Mutations in a nanobody modelled against a DUF2493 protein

Target, a DUF2493 domain-containing protein from Dependentiae bacterium (possibly one domain of it): MDKIIVAGGRDFDDYFMVCLTLERRFAINDEIVSGGAKGADALGERYAHEQATNFRRFPADWDRYGKGAGWRRNKEMAEYADVLIAFWDGKSTGTRSMIHLALKHGLEVHVYRYGPKT

Starting nanobody (VHH), the binder: QVQLVESGGGLVQAGDSLRLSCAASGRTDSIDSLGWFRQAPGKERERVASINTDNGSTDYADSVKGRFTISRDNAKRTLYLQMNTLKPEDTAVYYCAALSVRSRLYWGQGTQVTVSS

Predicted complex (target, then binder):
Amino acid sequence: MDKIIVAGGRDFDDYFMVCLTLERRFAINDEIVSGGAKGADALGERYAHEQATNFRRFPADWDRYGKGAGWRRNKEMAEYADVLIAFWDGKSTGTRSMIHLALKHGLEVHVYRYGPKT
Amino acid sequence: QVQLVESGGGLVQAGDSLRLSCAASGRTDSIDSLGWFRQAPGKERERVASINTDNGSTDYADSVKGRFTISRDNAKRTLYLQMNTLKPEDTAVYYCAALSVRSRLYWGQGTQVTVSS
């Protein structure tokens, strides 16, 4: 059983790509891991719900940790999970930080670049 | 179950146009989105274009914007990809895909497009 973080930009809305990447990597009994944010996180949660997968959310505790809550949540996910699938516009600092944390913790990392929608 | 069958691939020269077709059959009334994907040798499959069946909203990969057009003929249950100004970089197997409302992906067998310089 692998634990797979789906993360990325808050403006990412390409559910076809989420389904494609997970179809290629996600095995039966694997777990979707989410940070609970908009965009890529929400699409990963949609996949978990509609495919009835194992699922775990790591919410950020903004009340307790304030500005550092997102980074702490991402670190917890990197310590917990085995794989990161990230959808990154090449600019988002939050997504770059998640990728860096995943690499530091030895996760299998897949980065899918996307451009602005027009 | 949804079945998808692609046609219209072939060998063309750079600058040429080609139209791909995808015939859909089966339980097509549960399809949320239809799309075209492609896979070049040694590369990952990538989305080329998609269309939402409810509102007709389309989306394109940056590499094909302005050159490719996705369209649908509901009466014939057929999805099209009009490919203009073809480049050698467009060489790939092109797959039709359907995404059901329950997030099931259905794939066609693929059709080869080869663009010579």

The site of interest is mostly helical. It comprises target residues Y15, F16, M17, C19, L20, E23, R24, R46, Y47, E50 and Q51 in helices, and D13 and D14 in a loop, so it offers aromatic, aliphatic and charged side chains. Numbering is sequential along each chain and follows no antibody scheme. All structures and binding effects here are inferred by computation, and none is an experimental observation.

Each step mutates the best design so far and is compared with it. Initially this is the starting nanobody, which cannot be placed on the target with confidence.

In step 1, following L99K in the binder's CDR3, the complex shows impaired predicted binding. A hydrophobic side chain gives way to a long, positively charged one. Neither version has a reliable pose, so no particular contact accounts for the loss, and L99 stays.

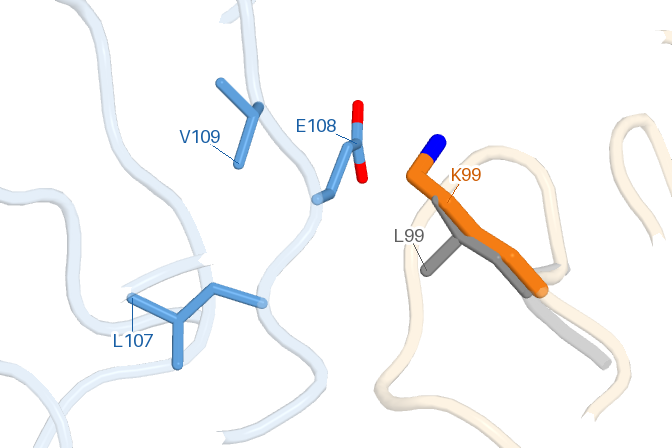
L99K near target L107, E108 and V109, with the old binder laid onto the new pose; in close-ups the old side chain is gray, the new one orange and target residues blue. Only one of the repeated predictions is pictured each time, with dashes for its possible hydrogen bonds; the description keeps to bonds found in a majority of the models.

In step 2, T58I in CDR2 is computed to be flat for binding. The parent's position is uncertain, while binder I58, which lacks threonine's hydroxyl, only grazes target K117, near the end of the chain and outside the site. The mutation is not carried forward.

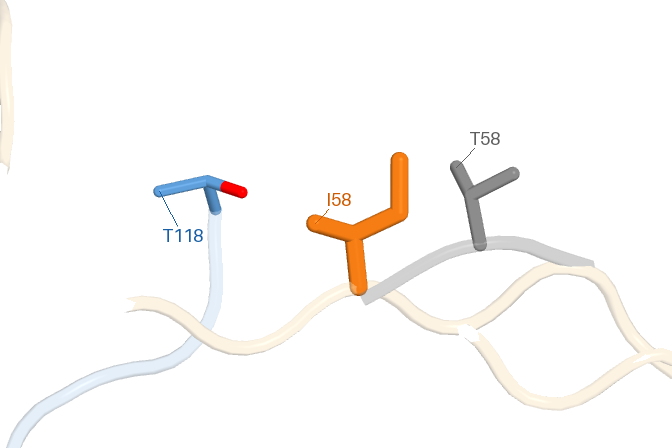
T58I with target T118.

In step 3, the predicted effect of L34G in CDR1 with L99Y, R102Y and R104K in CDR3 is a reduction in binding. The set removes a hydrophobic side chain and adds aromatic bulk to CDR3. With no trustworthy pose before or after, no single mutation can be blamed, and all are discarded.

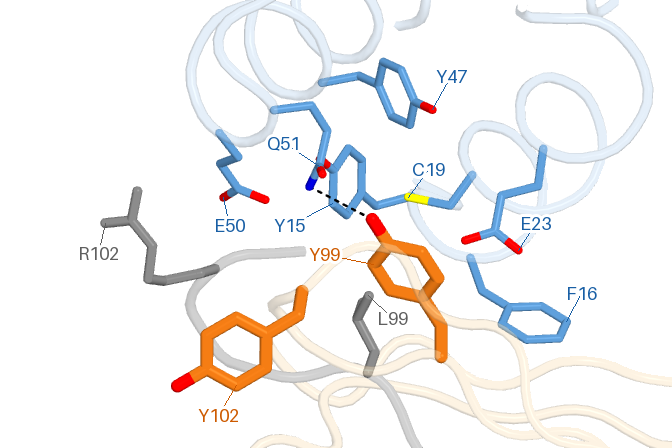
L99Y and R102Y with target Y15, F16, C19, E23, Y47, E50 and Q51.

In step 4, the CDR3 variant R104P is predicted to bind worse than the best design so far. Proline removes a charge and a backbone NH and restricts the loop's shape. Any of these could matter, but the pose is unresolved in both versions. R104 is retained.

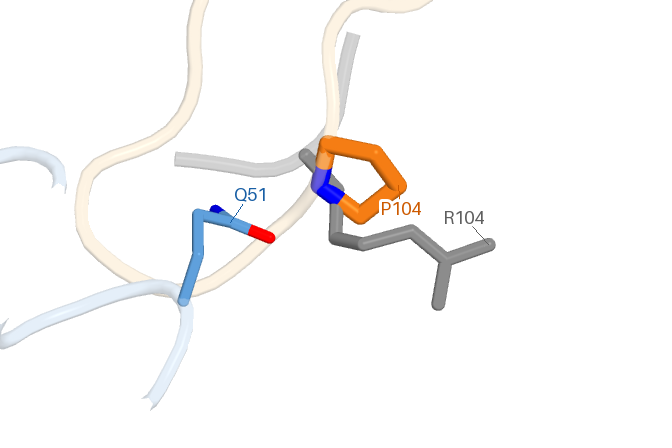
R104P with target Q51.

In step 5, A97K at the base of CDR3 is expected to hinder binding. Lysine needs much more room than alanine and is costly to bury. That is a possible cause, although neither model docks reliably enough to show it, and A97 stays.

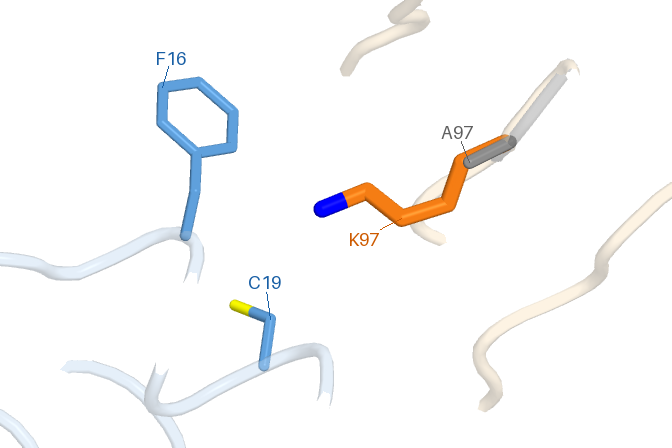
A97K with target F16 and C19, the old binder laid onto the new pose.

In step 6, the variant with R102L and S103A is modelled as a weaker binder and is dropped. The pair strips a charge and a hydroxyl from CDR3. The nanobody still has no settled placement, so the two effects cannot be traced to contacts or separated.

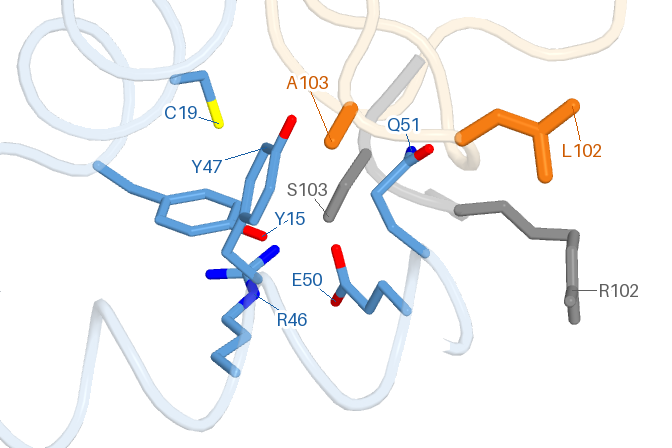
S103A and R102L with target Y15, C19, R46, Y47, E50 and Q51.

In step 7, following S33H in CDR1, predicted binding is about unchanged. An imidazole ring replaces a small hydroxyl side chain without making the pose any more certain. S33 is kept.

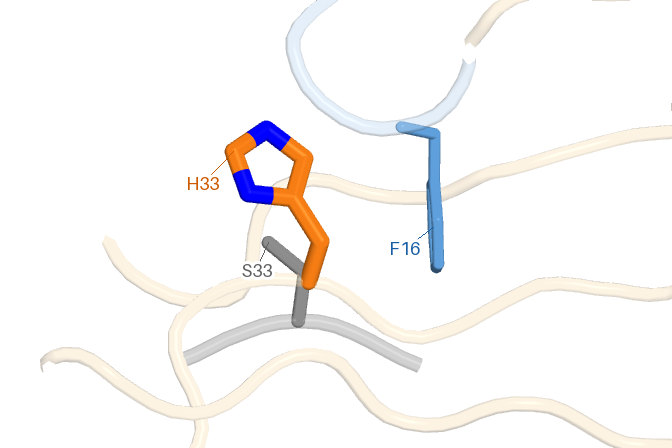
S33H with target F16.

In step 8, R102Q with S103L in CDR3 is computed to be negative for binding. Position 102 loses its charge and position 103 becomes larger and hydrophobic. No dependable contacts are available to explain the result, and the starting nanobody remains the best design so far.

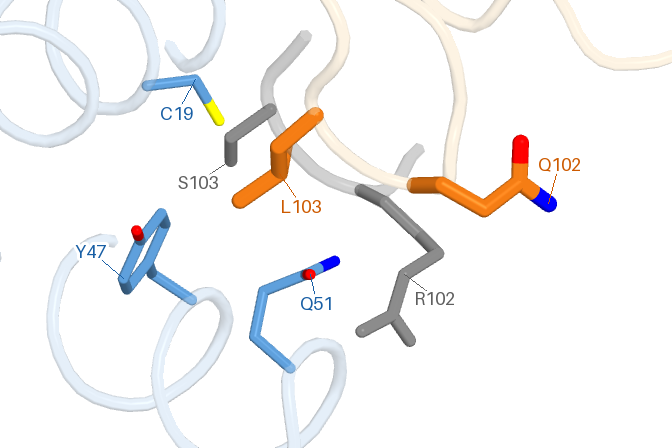
S103L and R102Q with target C19, Y47 and Q51, the old binder laid onto the new pose.

In step 9, the predicted effect of D32Q in CDR1 is an improvement in binding. Where the aspartate version had no reliable pose, binder Q32 forms a hydrogen bond to target R46. Glutamine is neutral and reaches further than aspartate, which may let its amide meet the arginine. Aspartate can also pair with arginine, so reach or loop shape seems a likelier cause than charge pairing. Q32 is carried forward.

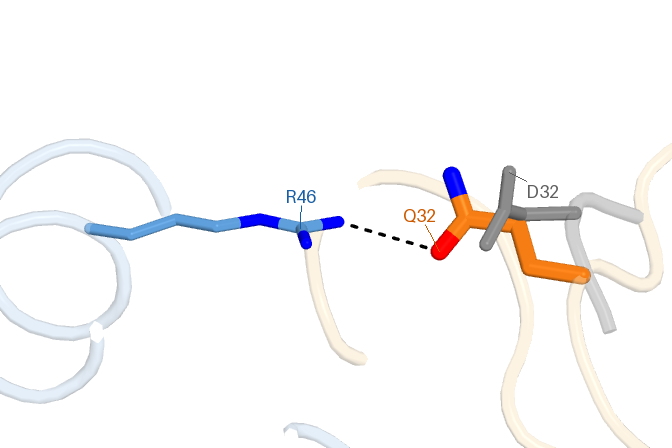
D32Q with target R46.

In step 10, the variant with N52R in CDR2 and R102L in CDR3 is predicted to bind better than the best design so far. Binder position 52 has no persistent target contact as either residue. Position 102 hydrogen bonds to target Q51 through its backbone, which leucine does just as arginine did. These contacts do not explain the gain, and neither mutation can be credited alone. Both are kept, although R102L was part of an unfavorable pair in step 6, on a different background.

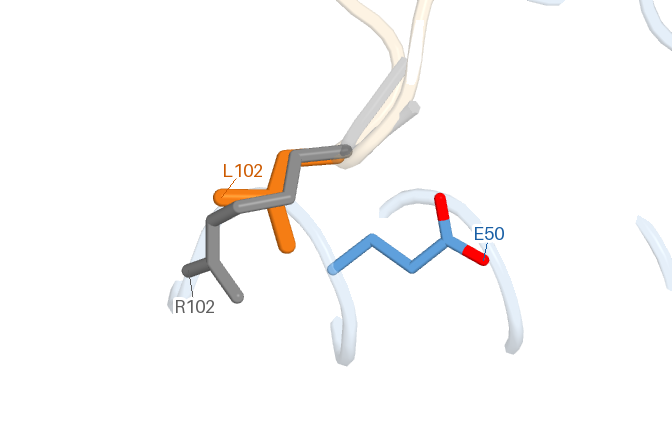
R102L with target E50.

In step 11, L102W in CDR3 is expected to hinder binding severely. The backbone hydrogen bond from binder L102 to target Q51 is lost, and W102 only brushes target E50 and Q51. The neighboring binder residue S103 gains packing on E50 but loses its backbone hydrogen bond to E50 and its packing on Q51. The bulky indole probably shifts the loop out of the position these bonds require. L102 stays.

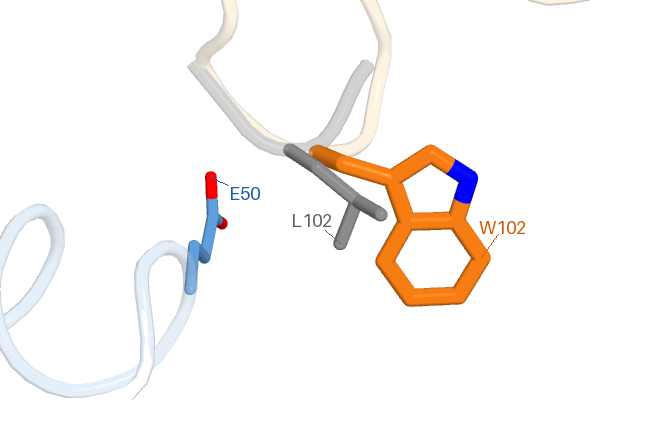
L102W with target E50.

In step 12, the variant with T58N in CDR2 and A98V, L102D and S103R in CDR3 is modelled as a far weaker binder and is dropped. In the parent, binder T58 has no lasting contact, A98 grazes target F16 and L102 bonds to Q51. Binder S103 hydrogen bonds to target Y15 and E50, packs on Y15 and Q51, and bonds through its backbone to E50 and Q51. The variant has no reliable pose. Arginine may be too large for the close fit at 103, or aspartate at 102 may repel target E50, but neither is tested alone.

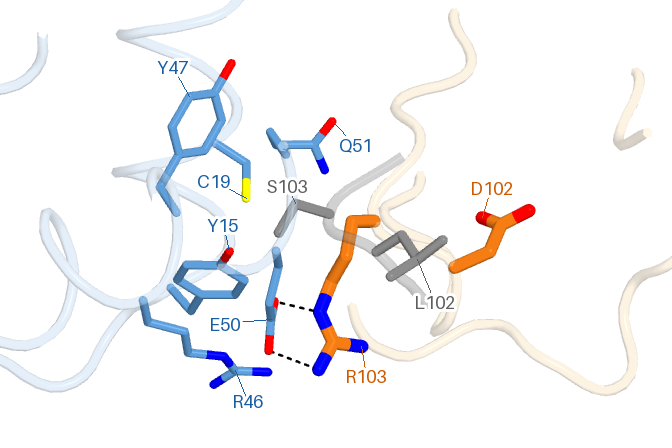
S103R and L102D with target Y15, C19, R46, Y47, E50 and Q51.

In step 13, following S33D in CDR1, the complex shows greatly improved predicted binding. Binder D33 packs on target F16, as serine did, and binder L105 in CDR3 gains packing on target L20. A carboxylate is not an obvious partner for a phenyl ring, and the contact at 33 does not explain so large a gain. Aspartate may instead help arrange the binder's loops so that CDR3 sits better on the hydrophobic patch. D33 is carried forward.

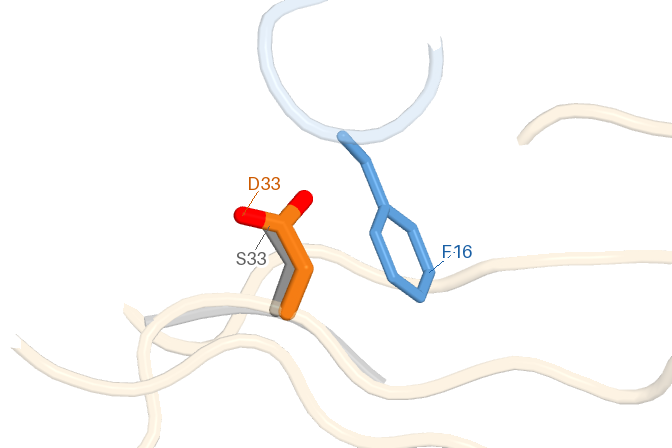
S33D with target F16.

In step 14, D54S, N55D and S57K in CDR2 with S103A in CDR3 are computed to be positive for binding. Binder positions 54 and 55 have no persistent target contact before or after. K57, unlike the serine it replaces, forms a salt bridge with target D13, and binder R52 now does too. A103 gives up serine's side-chain hydrogen bonds to target Y15 and E50 and its packing on Y15, but keeps the packing on Y47 and Q51 and the backbone bonds to E50 and Q51. The new charge pairing plausibly outweighs these losses, although no mutation is isolated. All four are kept.

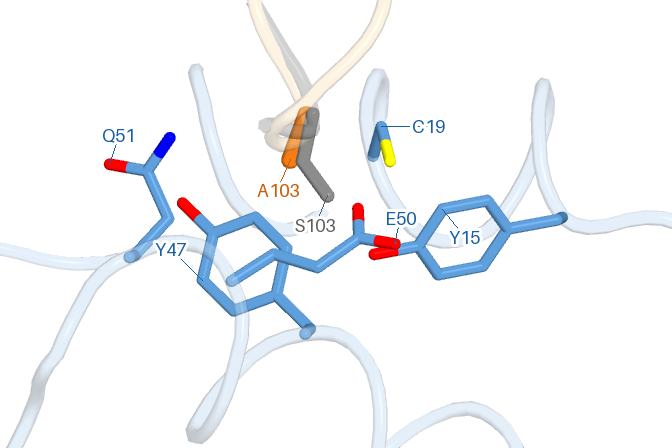
S103A with target Y15, C19, Y47, E50 and Q51.

In step 15, the predicted effect of S30T in CDR1 is neutral. Neither residue makes a sustained contact with the target, so the added methyl group apparently has nothing to engage. S30 stays.

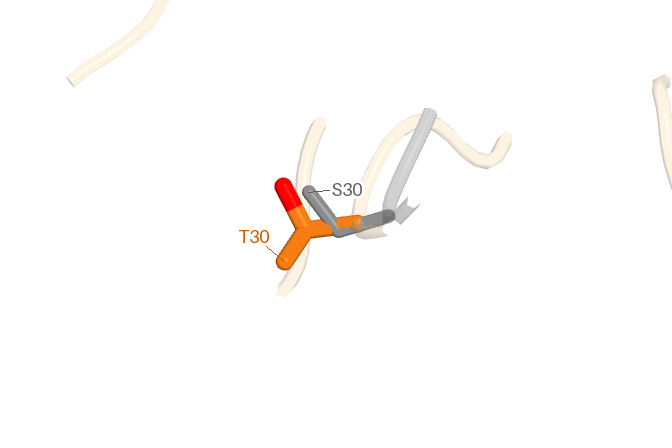
S30T, with no target residue close enough to be drawn.

In step 16, the CDR1 variant D33V is predicted to bind far worse than the best design so far. Binder D33 packs on target F16, and a hydrophobic valine might seem a better match for that ring, yet the variant cannot be docked with confidence. Aspartate's polarity or its unbranched β-carbon may be what matters. D33 is retained.

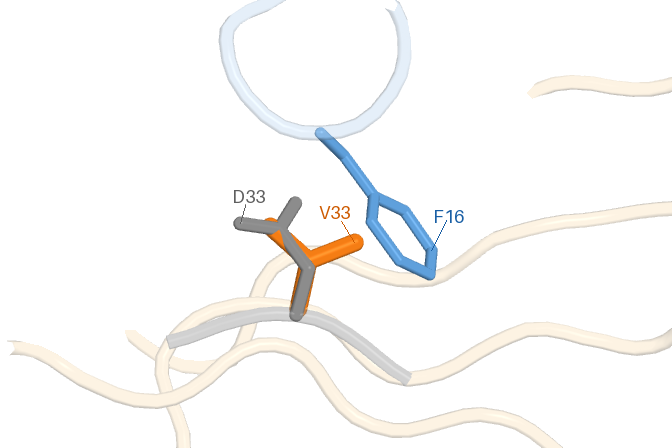
D33V with target F16, the variant laid onto the earlier design's pose.

In step 17, D33I in CDR1 is expected to hinder binding severely. The pose in which binder D33 rests on target F16 again gives way to an uncertain one. Isoleucine, like valine, is hydrophobic and β-branched, which suggests that this class of side chain fits the position poorly. D33 stays.

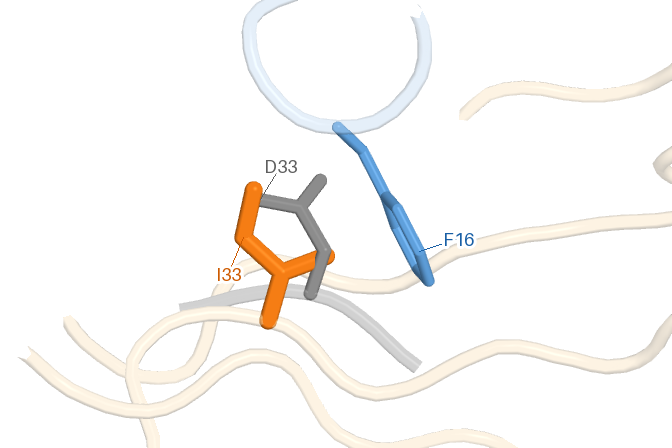
D33I with target F16.

In step 18, the variant with D33W in CDR1 and A97M, L102H and A103N in CDR3 is modelled as a far weaker binder and is dropped. In the parent, binder D33 packs on target F16 and A97 lightly touches it, while L102 and A103 hold the backbone bonds to the target's E50–Q51 segment. The variant has no dependable pose. Crowding at these contacts is plausible, but the loss cannot be assigned to one mutation.

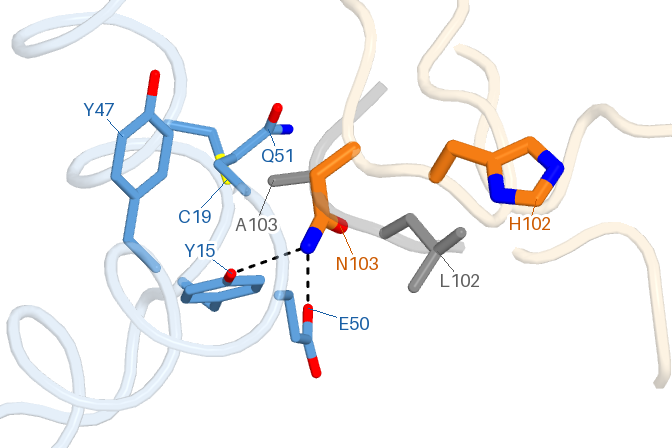
A103N and L102H with target Y15, C19, Y47, E50 and Q51.

The best design overall comes from step 14 and carries D32Q, S33D, N52R, D54S, N55D, S57K, R102L and S103A. It is predicted to bind far better than the start, with a confidently modelled interface.

Final nanobody: QVQLVESGGGLVQAGDSLRLSCAASGRTDSIQDLGWFRQAPGKERERVASIRTSDGKTDYADSVKGRFTISRDNAKRTLYLQMNTLKPEDTAVYYCAALSVLARLYWGQGTQVTVSS

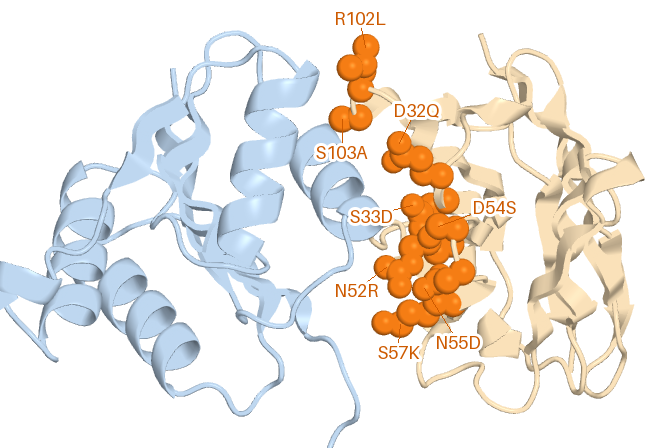
The whole final complex, with the target pale blue, the binder pale orange and side chains that differ from the start as orange spheres.

The predictions favor a binder that covers the target's hydrophobic patch with nonpolar side chains. Binder L99 packs on target Y15, F16 and C19, and L105 on F16, C19, L20 and E23. The framework contributes too: binder F37 packs on target F16 and L20, and W107 packs on L20 and hydrogen bonds to E23. Binder S50 and D33 also rest on F16, and aspartate is the most favorable residue tried at 33.

Around this patch, the models favor polar complements. Basic binder residues meet the target's acidic loop, R52 and K57 pairing with D13 and framework R47 with D14, while the amide-bearing Q32 bonds to target R46. In CDR3, L102 and a small residue at 103, alanine or serine, allow backbone hydrogen bonds to target E50 and Q51 and packing on Y47 and Q51.

The predictions most strongly disfavor valine or isoleucine at binder position 33 and tryptophan at 102. Lysine at 97 or 99 and proline at 104 are also unfavorable, though only on a background with no reliable pose. Larger residues at 103 appear only in combinations, each predicted to weaken binding, and the changes tried alone at 30 and 58 offer no computed gain.